# Fitting a minibinder to a strand edge and a nonpolar sheet

An exposed β-strand offers backbone groups that need hydrogen-bond partners, while the oily side chains beside it need shelter from water. A binder faces both demands at this site on a DUF5348 domain-containing protein from Myxococcota. Every structure and change in binding described here is computed rather than measured.

Target sequence: MKNETGSLRRGIARGGEAWFLNDRSLHGGDIVELCCSGGWITGRFEHDVGTGGAPTFFFSIELGEGRVAQMSISLPEGALMRLA

Starting binder sequence: SSEEEFEAIRPFSVFKVREVTLEEAKRERRGRISRNPKTVIRFLEDIAEVEPQFEEQARKAAKELRERLQ

Folding the sequences together gives this model.
């Protein structure tokens, strides 16, 4: 599987508004990696089901002893990402 | 130049952190659970550097994660 890096951008696909990574539309539930200065963070892409809001990236880190920190962020257009 | 890659990563309008149990996290299927906290901590510190509106929240979250992982 190719992990081609791309820049997140808004567009129109069959069925309405969609977010794209290179030539591919992203779907809710897709596992993606977000580029940051410390490397790549793996998480889950979700399209806002509302009226065109920014997509959300969900990611988690295990804290030990059966505990997890869950984080969510809105993704800006232009974010560097790749499919996992 | 090497800095071009980092200039394309831009800040966020929403940022949330919450703690759950491992079982809840797996049940919710909210993506991959990482066992390497240093990358996440570094990311939070990066947010604090580039997003004034989230600086306090991001630094607090990073500090809490570091303390829990000692």

The 70-residue binder pairs its strand with the target strand running from Val68 to Ser74, and lays its third helix across the neighboring sheet. Each variant mutates the binder and is compared with the reference, the best design so far.

## The strand pairing and the nonpolar patch beside it

Q: Can you tell whether Val14 to Glu, in the binder's strand, damages the interface?

A: No, it is predicted to benefit binding. Glu keeps valine's backbone hydrogen bonds to target Ser74 but not its packing there. Binder Val40 and Ile47 gain contacts with target Phe59 and Ile73, respectively. A backbone bond to target Glu62 disappears, as does a close approach of like charges between binder Arg68 and target Arg67. The benefit may come from these wider adjustments. Glu14 joins the reference.

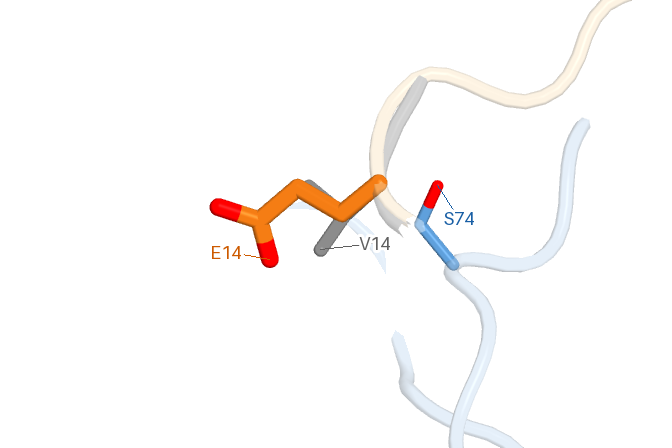
Val14 to Glu beside target Ser74, with the old side chain gray, the new one orange and the target blue. Each close-up shows one of several predicted models, with close polar atoms joined by dashes; the description keeps to bonds found in a majority of the models.

Q: Would you keep or drop Phe43 to Ile, in the third helix?

A: Drop it; predicted binding suffers badly. The ring rests against target Leu34, Cys36, Ile41, Phe59 and Ile73, whereas the Ile variant cannot be placed reliably on the target. Ile is also nonpolar, so its shape, branched close to the backbone, may be the trouble.

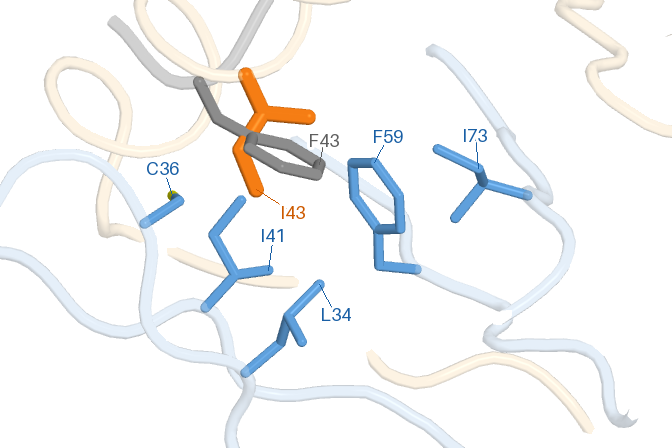
Phe43 to Ile among target Leu34, Cys36, Ile41, Phe59 and Ile73.

Q: True or false: Phe12 to Ile, in the loop before the strand, changes binding very little.

A: False; modelled binding improves greatly. Both side chains touch target Ile73, but the smaller one may let the first helix settle differently: binder Ser2 now reaches target Ser37, and binder Glu5 reaches target Cys35. Some contacts from the third helix are lost. Ile12 is carried forward.

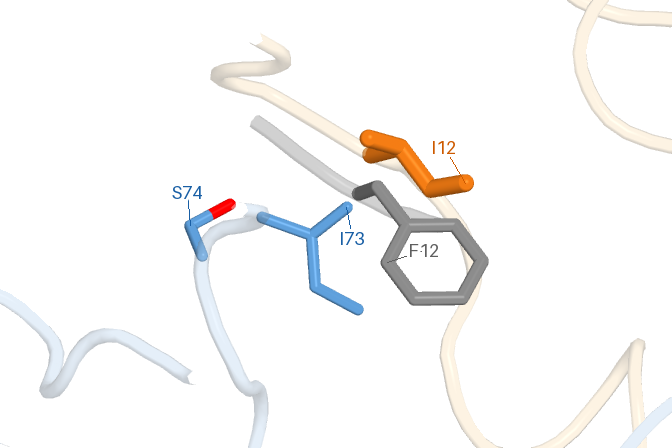
Phe12 to Ile near target Ile73 and Ser74.

Q: Any binding benefit from Lys16 to His, in the middle of the strand?

A: Neither benefit nor harm is predicted. Both residues pair with target Ser72 through the backbone, which a new side chain can leave intact. Lys16 stays.

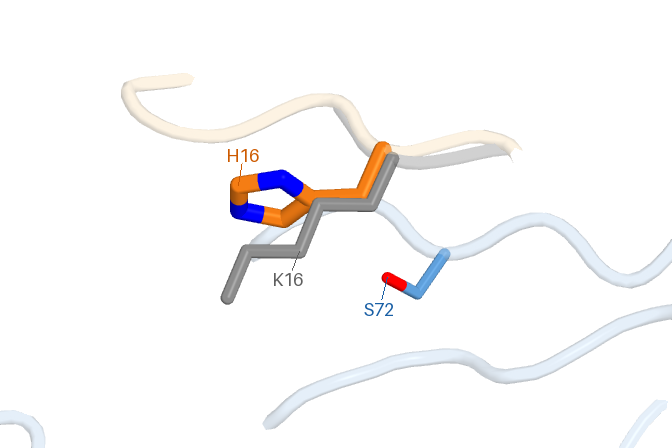
Lys16 to His opposite target Ser72.

Q: What would you expect Phe15 to Trp, next door, to do to binding?

A: Probably weaken it severely. Phe lies against target Ile73, and with Trp no dependable bound arrangement emerges. The larger double ring may not fit the available space. The reference keeps Phe15.

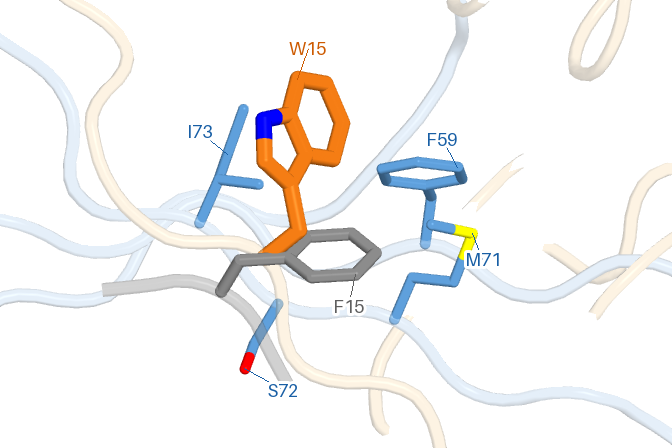
Phe15 to Trp with target Phe59, Met71, Ser72 and Ile73.

## Around the helices and along the strand

Q: Does Thr39 to Val, in the third helix, damage the interface?

A: No, binding is expected to hold. Val resembles Thr in shape, keeps its contacts with target Gly39 and Ile41, and adds target Gly38. The extra nonpolar contact brings no clear gain, so Thr39 stays.

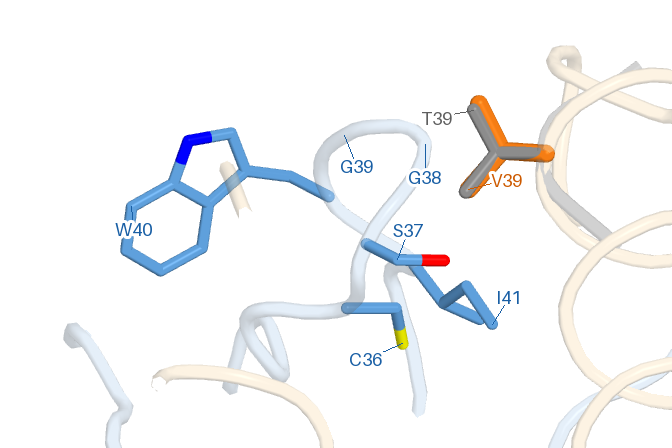
Thr39 to Val beside the target stretch from Cys36 to Ile41.

Q: Would you keep or drop Glu51 to Gln, in the loop after that helix?

A: Drop it; computed binding suffers. Neither residue touches the target consistently. Elsewhere, the binder's first helix loses contacts with target Cys35, Ser37 and Ala79, while that helix and the following loop gain others with target Pro76, Gly78 and Leu80. These contacts do not explain why removing the charge hurts.

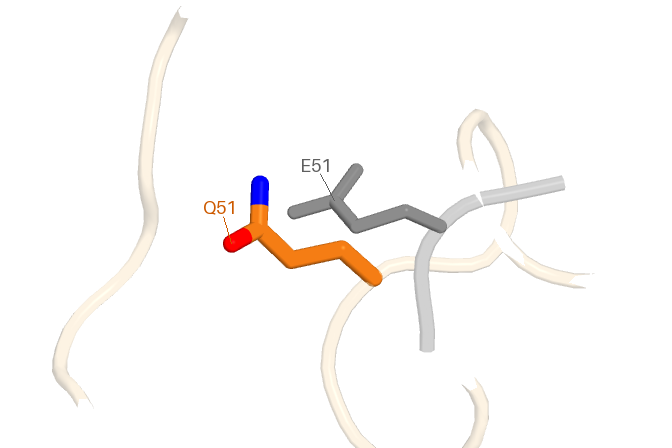
Glu51 to Gln, with no target residue near enough to draw.

Q: True or false: compared with the reference, Lys16 to Glu changes binding very little.

A: True, by prediction. The backbone bond to target Ser72 survives the charge reversal, suggesting that charge matters little at this strand position. The reference is unchanged.

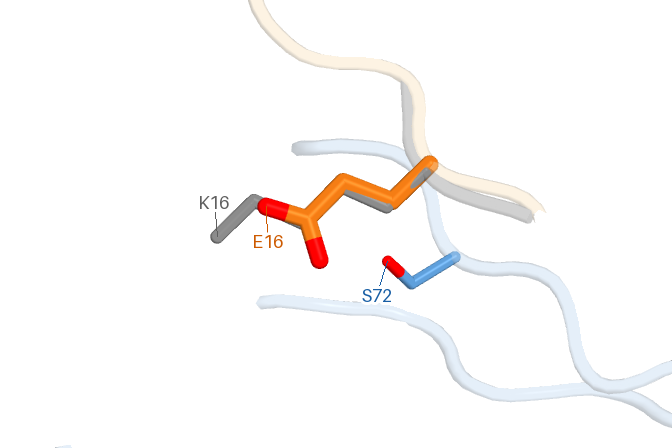
Lys16 to Glu opposite target Ser72.

Q: Any binding benefit from Phe6 to Arg, in the first helix?

A: Yes, a predicted benefit. Either side chain only grazes target Ser37, and Arg may suit so lightly engaged a position better than an oily ring. Binder Glu5, Ala8 and Arg42 gain contacts with target Ser37, Leu80 and Gly38, respectively, while binder Ser2 and Ile9 lose some, so the effect could be indirect. Arg6 enters the reference.

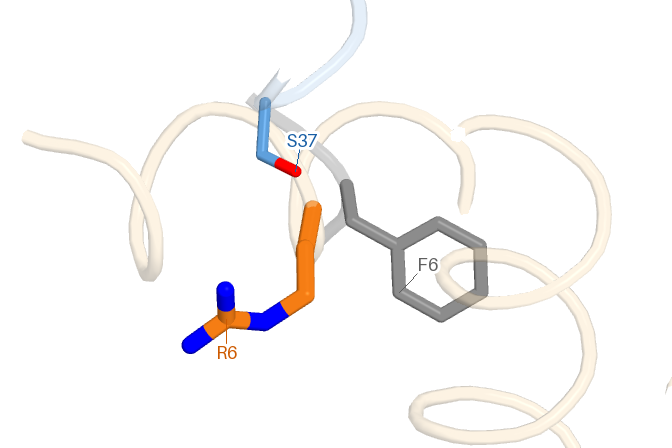
Phe6 to Arg near target Ser37.

## The loops and the face of the sheet

Q: What, if anything, should Ile33 to Val do to the strength of binding?

A: Probably nothing, going by the prediction. In the loop before the binder's third helix, Ile touches target Ser60, Ile61 and Glu62, while the shorter Val reaches only Ser60. The lost contacts seem to contribute little. Ile33 stays.

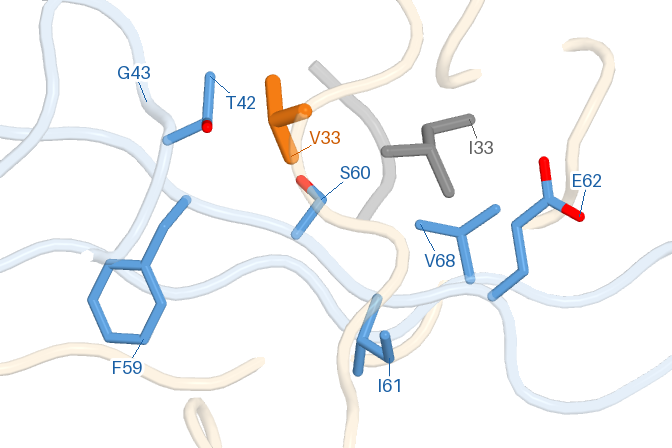
Ile33 to Val with target residues including Ser60, Ile61 and Glu62.

Q: Can you tell whether Ser13 to Thr, just before the strand, harms the interface?

A: No, modelled binding holds. Thr also carries a hydroxyl and preserves both the backbone and side-chain hydrogen bonds to target Ser74. Its added methyl offers no evident advantage, and Ser13 remains.

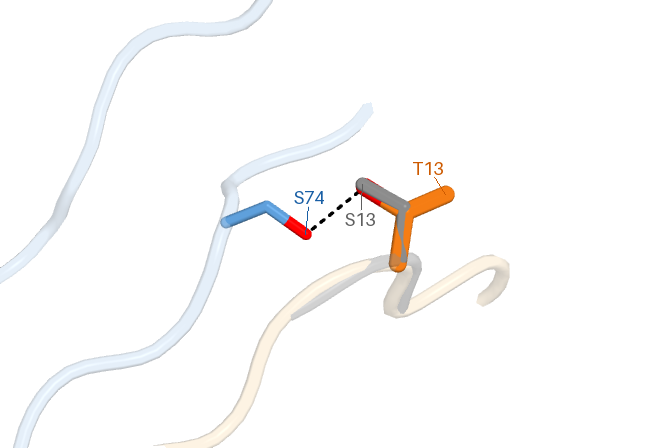
Ser13 to Thr beside target Ser74.

Q: Would you keep the Phe43 to Leu variant or drop it?

A: Keep it; predicted binding improves. Leu still nestles against target Leu34, Cys36, Ile41 and Phe59, although it no longer reaches Ile73. This patch apparently needs no aromatic ring. Leu branches farther from the backbone than Ile and generally suits helices better, which may explain their opposite outcomes, though Ile is tested on an earlier reference. Leu43 is carried forward.

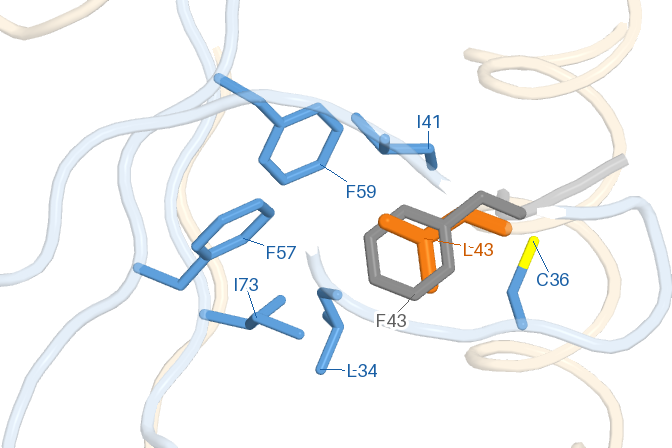
Phe43 to Leu among target Leu34, Cys36, Ile41, Phe57, Phe59 and Ile73.

Q: True or false: Phe15 to Tyr changes binding very little.

A: False; computed binding deteriorates sharply. Tyr touches target Met71 as well as the original Ile73, but the binder shifts. Its Glu5, Ala8 and Ile12 lose their respective contacts with target Cys35, Leu80 and Ile73, and a new salt bridge from binder Arg30 to target Glu46 does not compensate. Together with Trp, this suggests little tolerance here for added bulk or polarity. Phe15 stays.

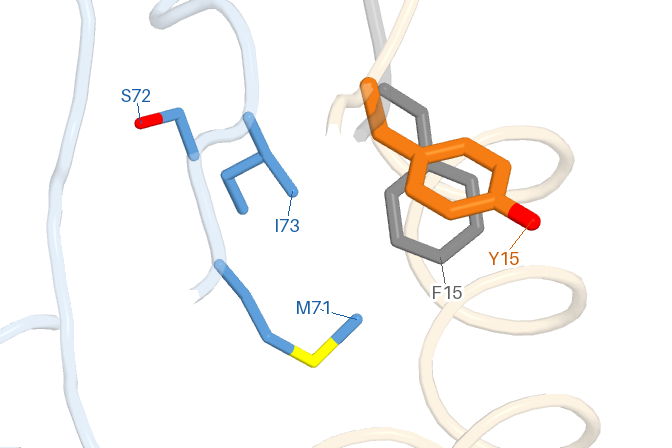
Phe15 to Tyr with target Met71, Ser72 and Ile73.

## The strand, the long loop and the third helix

Q: Any binding benefit from Arg18 to Val, farther along the strand?

A: No benefit and no harm are expected. Val keeps the backbone pairing with target Gln70 but cannot make arginine's side-chain hydrogen bond to it. That bond may be dispensable, or offset by new bonds from the binder's loop backbone to target Arg44 and Ser60. Arg18 remains.

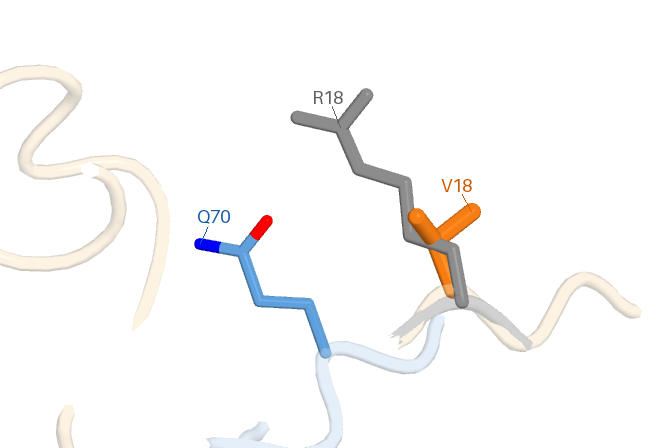
Arg18 to Val opposite target Gln70.

Q: What would you expect from Ser34 to Asp, in that loop?

A: Probably no change in predicted binding. Both residues bond backbone to backbone with target Ser60, and the added negative charge finds no partner on the target. The reference keeps Ser34.

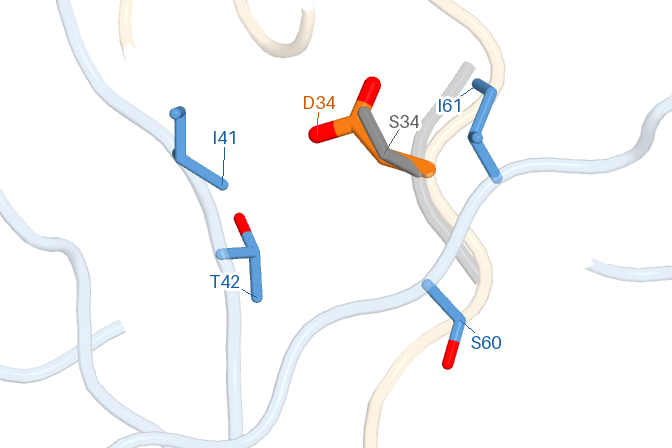
Ser34 to Asp near target Ile41, Thr42, Ser60 and Ile61.

Q: Does Lys16 to Gln damage the interface?

A: No, binding is predicted to hold. Neutral Gln makes the same backbone bond to target Ser72 as Lys, His and Glu, so this position seems to contribute mainly its backbone. Lys16 stays.

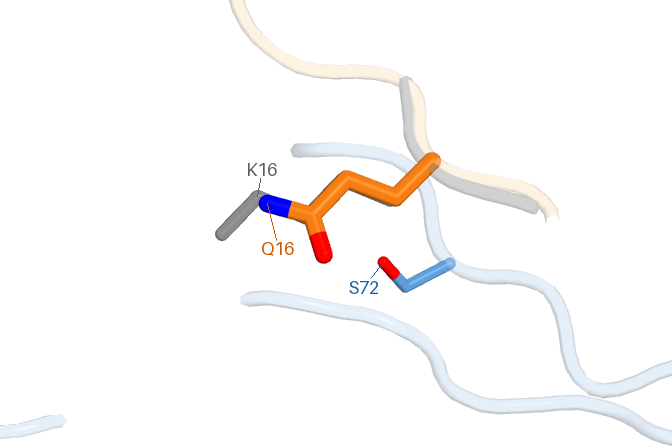
Lys16 to Gln opposite target Ser72.

Q: Would you keep the Ile33 to Met variant or drop it?

A: Either way; modelled binding hardly shifts. The longer Met retains target Ser60, Ile61 and Glu62 and also reaches Val68. As with Val, changing the reach of this loop side chain makes little difference, and the reference keeps Ile33.

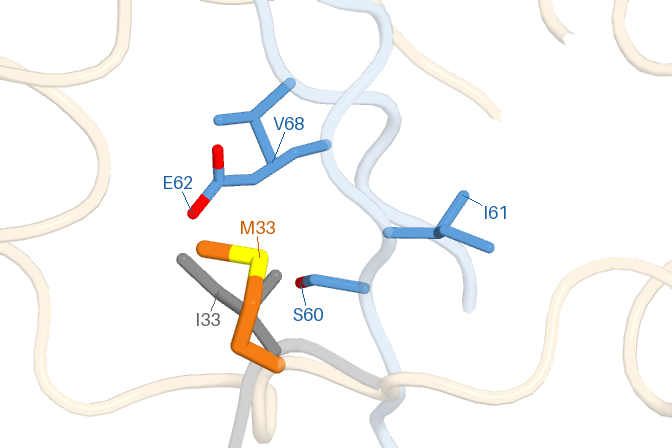
Ile33 to Met with target Ser60, Ile61, Glu62 and Val68.

Q: True or false: Arg30 to Trp, in the same loop, changes binding very little.

A: True, as computed. Both side chains lean on target Phe58, and Trp also touches target Gln70. Either flat group can plausibly lie against an aromatic ring. Arg30 remains.

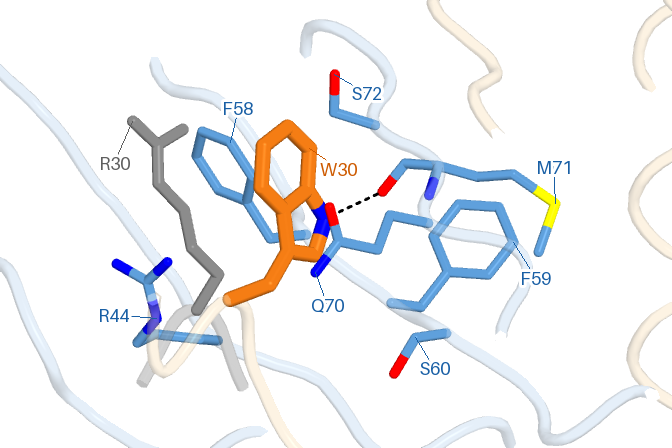
Arg30 to Trp with target residues including Arg44, Phe58 and Gln70.

Q: Any binding benefit from Ile47 to Ala, in the third helix?

A: None; it is a predicted liability. Ile reaches target Ile73, whereas Ala touches target Cys36 in a shifted complex. Despite some new contacts, binder Glu5, Ala8 and Ile12 lose packing, and binder Arg30 approaches the like-charged target Arg44. The bulk of Ile47 may help seat the binder, and it is retained.

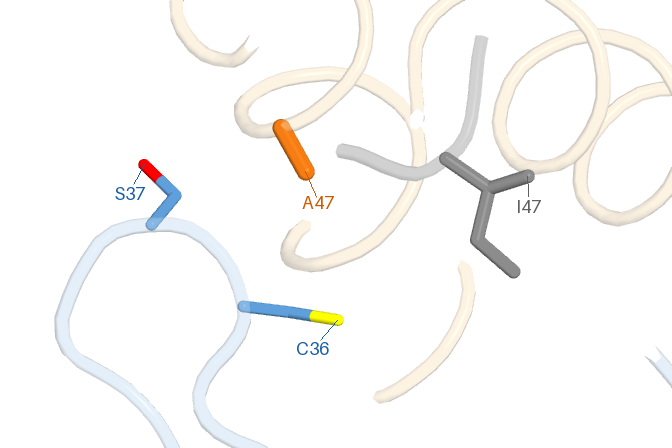
Ile47 to Ala near target Cys36 and Ser37, with the old binder laid onto the new pose.

## The interface as a whole

The best design combines Phe6 to Arg, Phe12 to Ile, Val14 to Glu and Phe43 to Leu. It is predicted to bind far better than the start, with a confidently modelled interface.

Final binder sequence: SSEEEREAIRPISEFKVREVTLEEAKRERRGRISRNPKTVIRLLEDIAEVEPQFEEQARKAAKELRERLQ

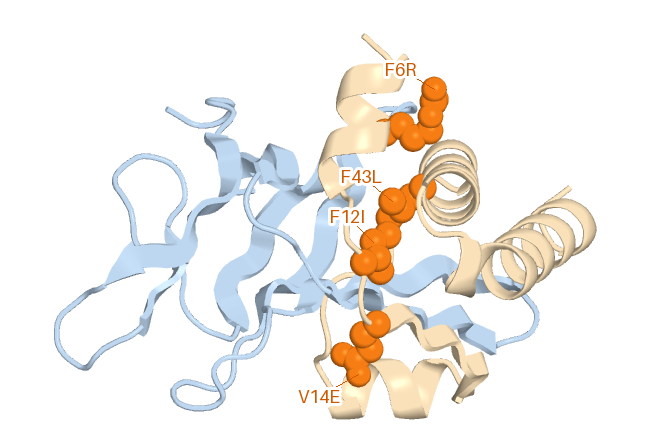
The final complex, with the target pale blue, the binder pale orange and side chains that differ from the start as orange spheres.

The predictions favor a binder whose strand pairs through its backbone with target Val68, Gln70, Ser72 and Ser74, and whose nonpolar side chains fit the adjacent sheet. On the binder, that means Ile12, Phe15 and Ile47 around target Ile73, and Leu43 against target Leu34, Cys36, Ile41 and Phe59. Charged Arg6 and Glu14 are favored over their nonpolar predecessors. Binder positions 13, 16, 18, 30, 33, 34 and 39 accept the mutations tried without clear gain, even when contacts are added.

The predictions argue against larger or more polar rings at binder position 15, Ile at 43, trimming 47 to Ala and, for unclear reasons, Gln at 51. Across the nonpolar patch, they favor side chains of a fitting shape over those that merely touch more of the target.